# Shaping a nanobody against a MIP18 family-like protein

The target is a MIP18 family-like domain-containing protein from candidate-phyla bacteria. The site combines an acidic loop, neighbouring uncharged loops and a partly hydrophobic helix.

Target sequence: MSLNADEIRECIRQNVNDPELGINVVDLGLLYDVEIRAEKDVRIEMTLTTMGCPLYDVIEAEIVRVLRAKYGDDVDVEVEFVFDPPWTPDMMSEDARMELGFV

Starting nanobody: EVQLLESGGGEVQPGGSLRLSCAASGFTFDDWSSSWYRQAPGKQREWVSTIFSDGDAYYAESVKGRFTISRDNAKNTLYLQMSSLRAEDTAVYYCAKWQHYIGGYIFIYIMYWGQGTLVTVKP

Predicted structure:
């Protein structure tokens, strides 16, 4: 199965949640970019709601697991956490903002 | 004052087992999430396992199937059951506890670390 950035984003949206909020990382506005670097090589650019968030290890492990389950164990997945631009609540989907009590 | 104290480290033969404990004091909450990390000499600290306040547990690939994280909320104690130990598991093991808050537009994490317990797997 060949890699496709839109399909990877949707796969992450359907399968990878913030484990304490119960909301997927895409609707939380945490997924900044999906870059296909080669046939079996993908870079995931993400952020966190705050610097020093202890969840990044779990989220990274889940992204790798989910993408390998769909595309094969030979897929190289690099997850890079970036903080520029800084995350803001406006990056969340409308549904996520309403669920967390943001106006 | 919040304190975390790890214990249960020691020397073990390859293929052996150990159970690490992390006793917490100064906590007034039962809803903290907890993790184990380890640091081998000359290497960066690496994540081992996390258990969330709801009991869901996650593991680094290098320990999955061999290590089990658990907790006893009544004793405010975190455990790491290690089996099938290998030389590369030799490290100082640290526990950490954290909690988060959501207050409108703010996510805050409060995180505490223990002092570590040494695990040595003989070559």
């Amino acid at each position: 199965m060949s890699l496709n950035a839109d399909e990877i984003r949707e796969c992450i949206r359907q399968n990878v949640n913030d484990p304490e909020l119960g909301i997927n990382v895409v609707d939380l506005g945490l997924l900044y970019d999906v870059e296909i670097r080669a046939e079996k090589d993908v870079r995931i650019e993400m952020t966190l709601t705050t610097m020093g968030c202890p969840l990044y290890d779990v989220i990274e492990a889940e992204i790798v697991r989910v993408l390998r389950a769909k595309y094969g164990d030979d897929v190289d997945v690099e997850v890079e956490f970036v903080f520029d631009p800084p995350w803001t609540p406006d990056m969340m989907s409308e549904d996520a903002r309403m669920e967390l009590g943001f106006v | 004052e919040v304190q975390l104290l790890e214990s249960g480290g020691g020397e073990v033969q390859p293929g052996g087992s150990l159970r690490l404990s992390c006793a917490a004091s100064g906590f007034t909450f039962d809803d903290w999430s907890s993790s184990w990390y380890r640091q081998a000499p000359g290497k960066q600290r690496e994540w081992v396992s996390t258990i969330f306040s709801d009991g869901d547990a996650y593991y680094a690939e290098s320990v999955k199937g061999r290590f089990t994280i658990s907790r006893d909320n009544a004793k405010n104690t975190l455990y790491l059951q290690m089996s099938s130990l290998r030389a590369e598991d030799t490290a100082v093991y640290y526990c950490a506890k954290w909690q988060h808050y959501i207050g409108g537009y703010i996510f805050i994490y409060i995180m505490y670390w223990g002092q570590g317990t040494l695990v040595t797997v003989k070559p």

All binding effects and structures described here come from a model's predictions, not from experiments. Numbering runs sequentially along each chain, without an antibody scheme. Every change is in the nanobody, and each mutant is built on and compared with the baseline, the best design so far.

## 1. I108Q

What does the polar change I108Q do in CDR3?

Computed binding goes up, and I108Q enters the baseline. I108 has no steady contact, and glutamine only grazes target T49. The benefit may be indirect: binder H100 gains a backbone hydrogen bond to target E20, while binder F107 and Y109 reach target L48 and G52, respectively.

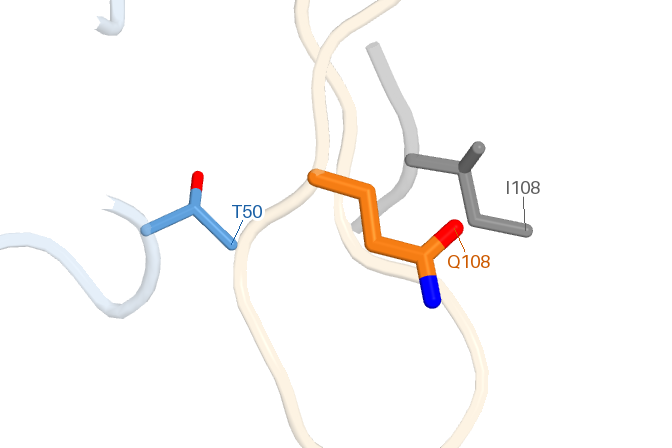
I108Q near target T50, with the old side chain gray, the new one orange and the target blue. Each close-up shows one of several predicted models, with close polar atoms joined by dashes; the text counts only contacts that most of the models share.

## 2. W98F

How does a smaller CDR3 aromatic, W98F, fare?

It is far inferior by the score. Tryptophan lies against target P54 and L55, whereas phenylalanine reaches only P54. The double ring probably covers this hydrophobic patch better.

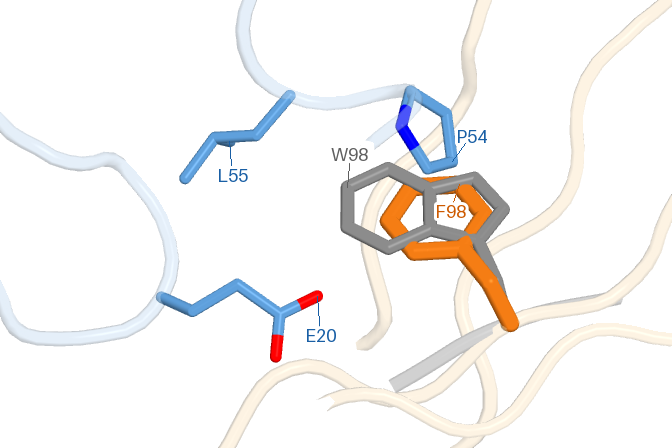
W98F beside target E20, P54 and L55.

## 3. T50V/Y109F

What follows when T50V/Y109F removes hydroxyls from CDR2 and CDR3?

Computed binding drops sharply, and the nanobody cannot be placed reliably. In the baseline, binder T50 touches target V58, and binder Y109 hydrogen-bonds to the target's M51 backbone. Phenylalanine cannot make that bond, though either change could be responsible.

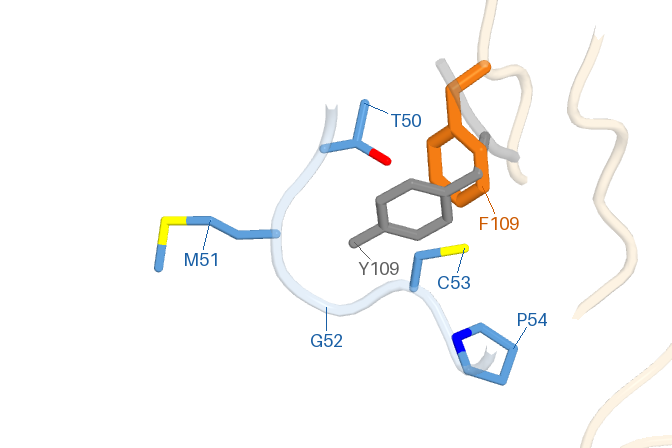
Y109F along target T50 through P54.

## 4. W98F/H100R/I102L/Y109F

How does CDR3 respond to W98F/H100R/I102L/Y109F?

The mutant underperforms in silico. R100 forms salt bridges with target D18 and E20, but F98 loses target L55, L102 loses target L21 and W87, and F109 lacks the bond to target M51. These losses appear to outweigh the charge pairing.

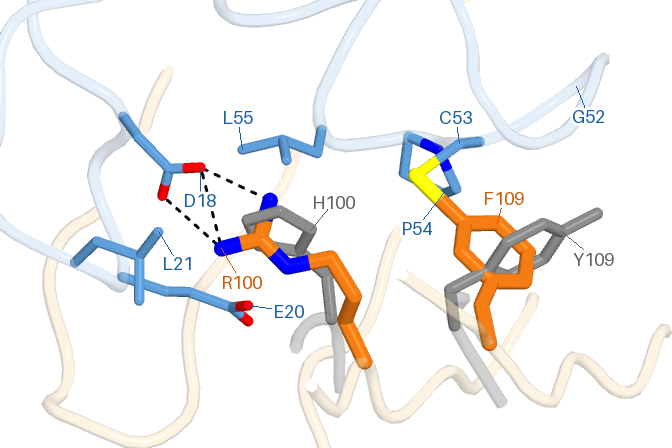
H100R and Y109F with target D18, E20, L21 and G52 through L55.

## 5. T50Y/F52M/I102M/Y105T

What comes of T50Y/F52M/I102M/Y105T, spanning CDR2 and CDR3?

It is expected to reduce affinity greatly, and no trustworthy complex emerges. Baseline T50 and F52 both meet target V58, with F52 also covering P19, E20 and L55. Binder I102 and Y105 lie near target W87 and P89. Crowding at position 50 or lost aromatic packing could explain the result.

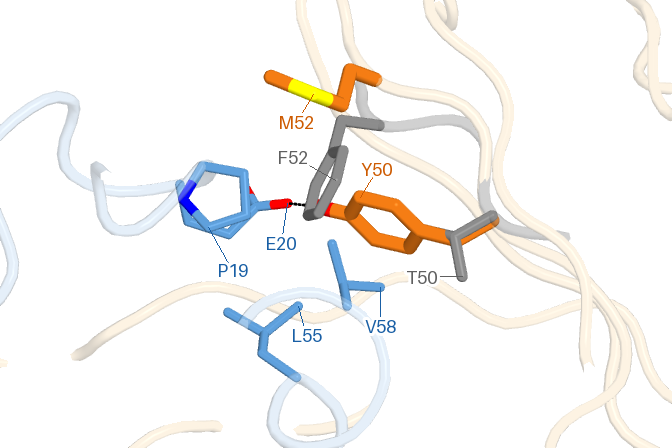
F52M and T50Y facing target P19, E20, L55 and V58.

## 6. F52W/Y58H/F107L/M111Y

What if F52W/Y58H/F107L/M111Y redistributes the rings?

Computed binding falls steeply, leaving the binding mode uncertain. All four original residues touch the target, notably F107, which nestles among target L21, L30, L48, T49 and W87. Leucine may underfill that space, but its effect is not isolated.

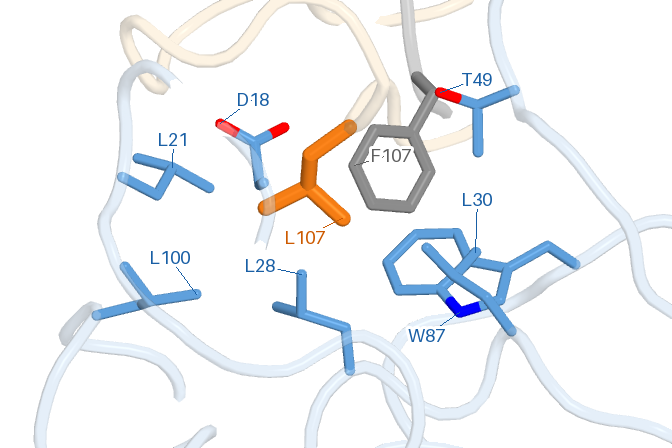
F107L amid target residues including L21, L30, T49 and W87.

## 7. S33N/I106V/Q108L/Y109G

Where does S33N/I106V/Q108L/Y109G stand against the baseline?

It underperforms badly in silico. N33 keeps serine's hydrogen bond to target E20, and positions 106 and 108 lose only glancing contacts. The likeliest cause is Y109G, which gives up the bond to target M51 and the packing along G52, C53 and P54.

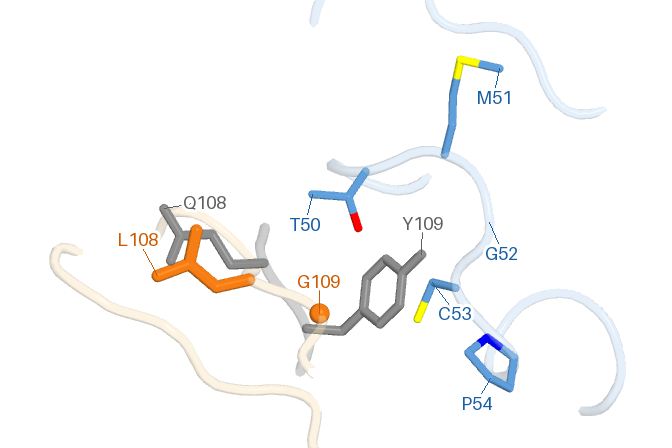
Y109G and Q108L beside target T50 through P54.

## 8. Y58L/I106V

What is the effect of the smaller side chains in Y58L/I106V?

The pair is much inferior by the score, with no dependable placement. Baseline Y58 rests against target V58 and E62, while I106 merely brushes target T49 and W87. That makes losing the ring on the helix the stronger suspect.

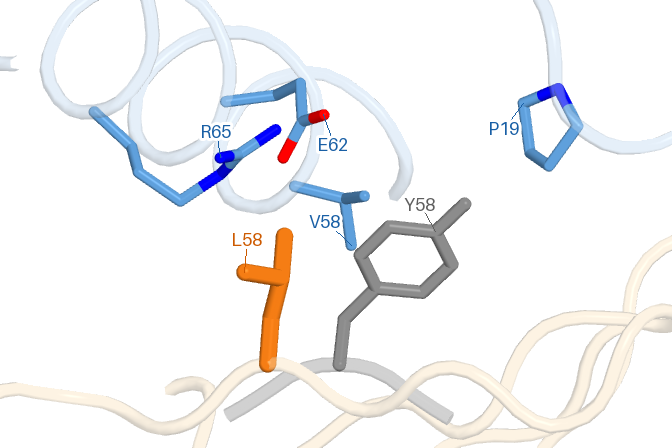
Y58L near target P19, V58, E62 and R65.

## 9. H100R/M111I

What does H100R/M111I do in CDR3?

It is expected to enhance affinity, and both changes join the baseline. Histidine's side chain hydrogen-bonds to target D18, whereas arginine forms salt bridges with both D18 and E20. I111 retains methionine's contact with target P54. Matching the acidic loop's charge plausibly drives the gain, although neither change is tested alone.

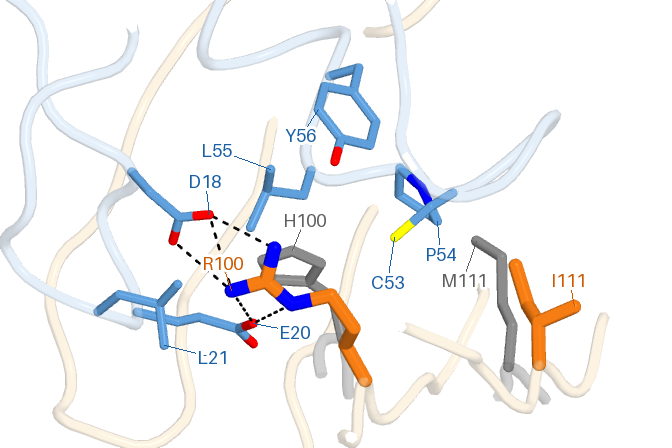
H100R and M111I with target D18, E20, L21 and C53 through Y56.

## 10. W98Y/R100T/F107Y/Y109L

How does W98Y/R100T/F107Y/Y109L compare?

Computed binding goes far down, and the model finds no convincing arrangement. Threonine cannot reproduce arginine's salt bridges, nor leucine the hydrogen bonds from Y109 to the target's M51 and G52 backbone. Two packing aromatics also change, so the cause may be shared.

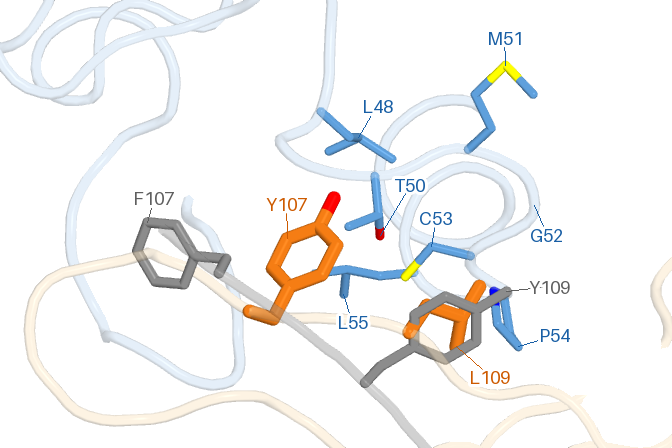
Y109L and F107Y near target L48 and T50 through L55.

## 11. Y58F/I102L/Y109R/I111V

What happens when Y58F/I102L/Y109R/I111V brings in another arginine?

The mutant is far inferior by the score. The nanobody shifts, and R109 pairs with target D18 and E20 while binder R100 loses those bridges. Tyrosine's bonds to target M51 and G52 vanish, and L102 has no steady contact. F58 and V111 keep their predecessors' partners. The arginines seem to compete for one acidic patch.

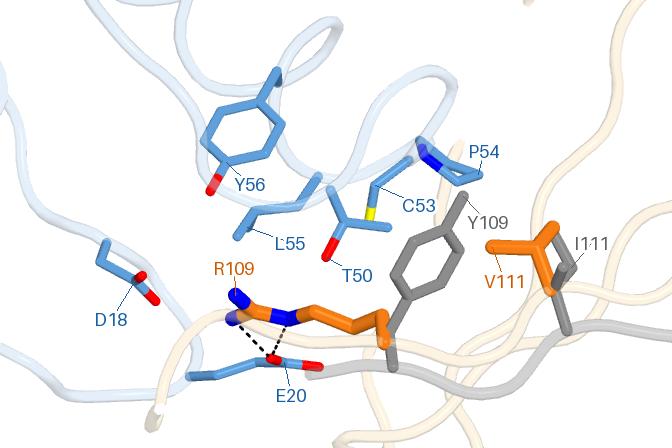
Y109R and I111V with target residues including D18, E20, T50, C53 and P54.

## 12. Y109G/I110E

What results from the adjacent changes Y109G/I110E?

They are expected to reduce affinity severely. Neither residue at 110 contacts the target steadily, while G109 only skims target T50. Losing tyrosine's packing and hydrogen bonds is again the probable cause.

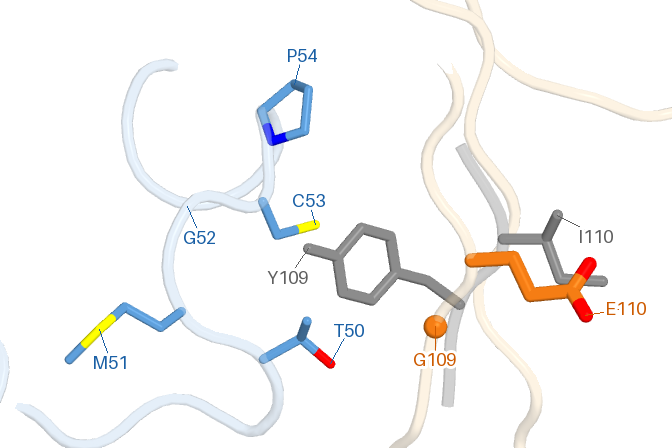
Y109G and I110E alongside target T50 through P54.

## 13. W98H

Can histidine stand in for tryptophan in W98H?

No, it underperforms by a wide margin in silico. W98 now touches target E20, C53, P54 and L55, but histidine keeps only P54. Binder Y109 also loses its bond to target M51. As with phenylalanine, the ring appears too small.

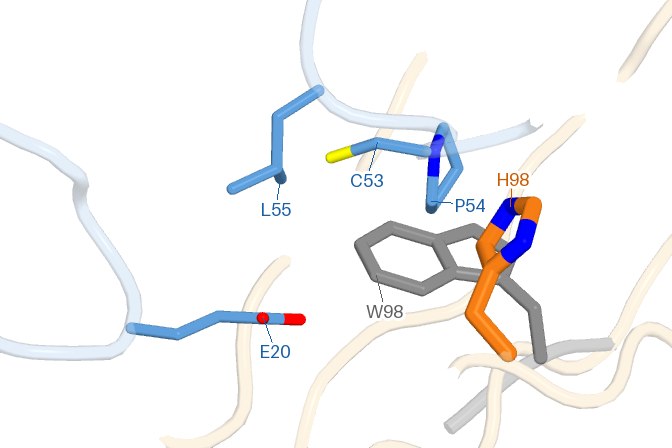
W98H facing target E20, C53, P54 and L55.

## 14. W98Y/I102K/F107S/Q108T

How does a more polar CDR3, W98Y/I102K/F107S/Q108T, perform?

Computed binding plunges, and the complex is too uncertain to read. In the baseline, W98, I102 and F107 cover hydrophobic target residues including L55, F102 and W87, respectively. Smaller or charged replacements probably suit those surfaces poorly.

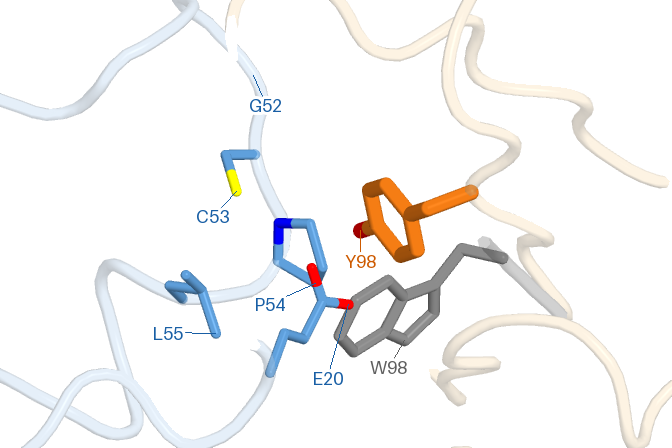
W98Y near target E20 and G52 through L55.

## 15. S33N/D54N/D56K/A57I

What does S33N/D54N/D56K/A57I do in CDR1 and CDR2?

It outperforms the baseline in silico and replaces it. N33 hydrogen-bonds to target E20, which S33 by now only grazes. N54 and K56 both bond to the target's P19 backbone, whereas the aspartates have no steady contact. Position 57 stays off the interface. Replacing negative charges with hydrogen-bond donors likely suits the acidic loop, though no single change can be credited.

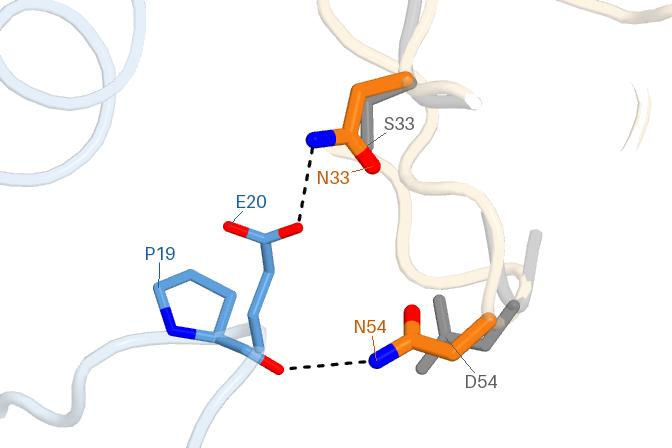
S33N and D54N beside target P19 and E20.

## 16. I102F

Does an aromatic ring in CDR3, I102F, make a difference?

Computed binding is about level, so the baseline keeps I102. Either side chain rests against the target's own F102, and the ring finds no new partner.

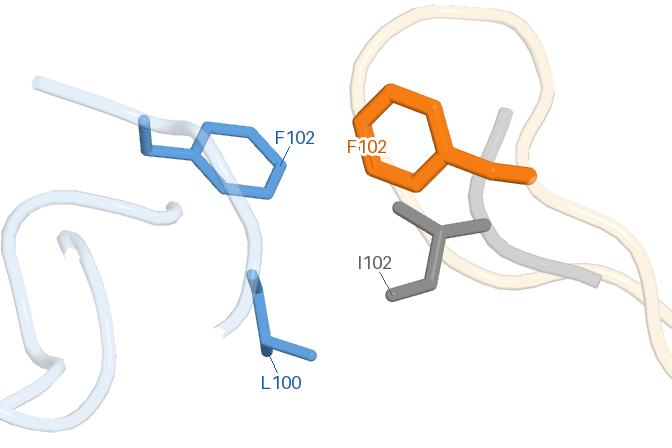
Binder change I102F near target L100 and F102.

## What the target wants

The best design is mutant 15, carrying S33N/D54N/D56K/A57I/H100R/I108Q/M111I. It is far superior to the start by the score, and its interface is confidently predicted.

Final nanobody: EVQLLESGGGEVQPGGSLRLSCAASGFTFDDWNSSWYRQAPGKQREWVSTIFSNGKIYYAESVKGRFTISRDNAKNTLYLQMSSLRAEDTAVYYCAKWQRYIGGYIFQYIIYWGQGTLVTVKP

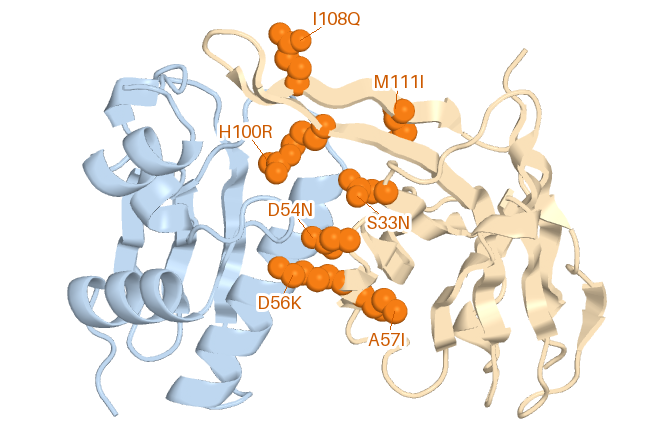
The final complex, with the target pale blue, the nanobody pale orange and side chains that differ from the start as orange spheres.

The predictions favor tryptophan at binder position 98, over target P54 and L55, and tyrosine at 109, bonded to the target's M51 and G52 backbone. Combined changes also suggest keeping binder F107 against target L21 and W87, and binder T50, F52 and Y58 around target V58. Framework Y37 and W47 touch the same helix but are untested.

Facing the target's acidic loop, the predictions favor arginine at 100 and neutral or positive hydrogen-bond donors at 33, 54 and 56. Glutamine is preferred to isoleucine at 108, while 102 accepts isoleucine or phenylalanine. They argue against shrinking W98, stripping away the interface aromatics, or placing a competing arginine at 109.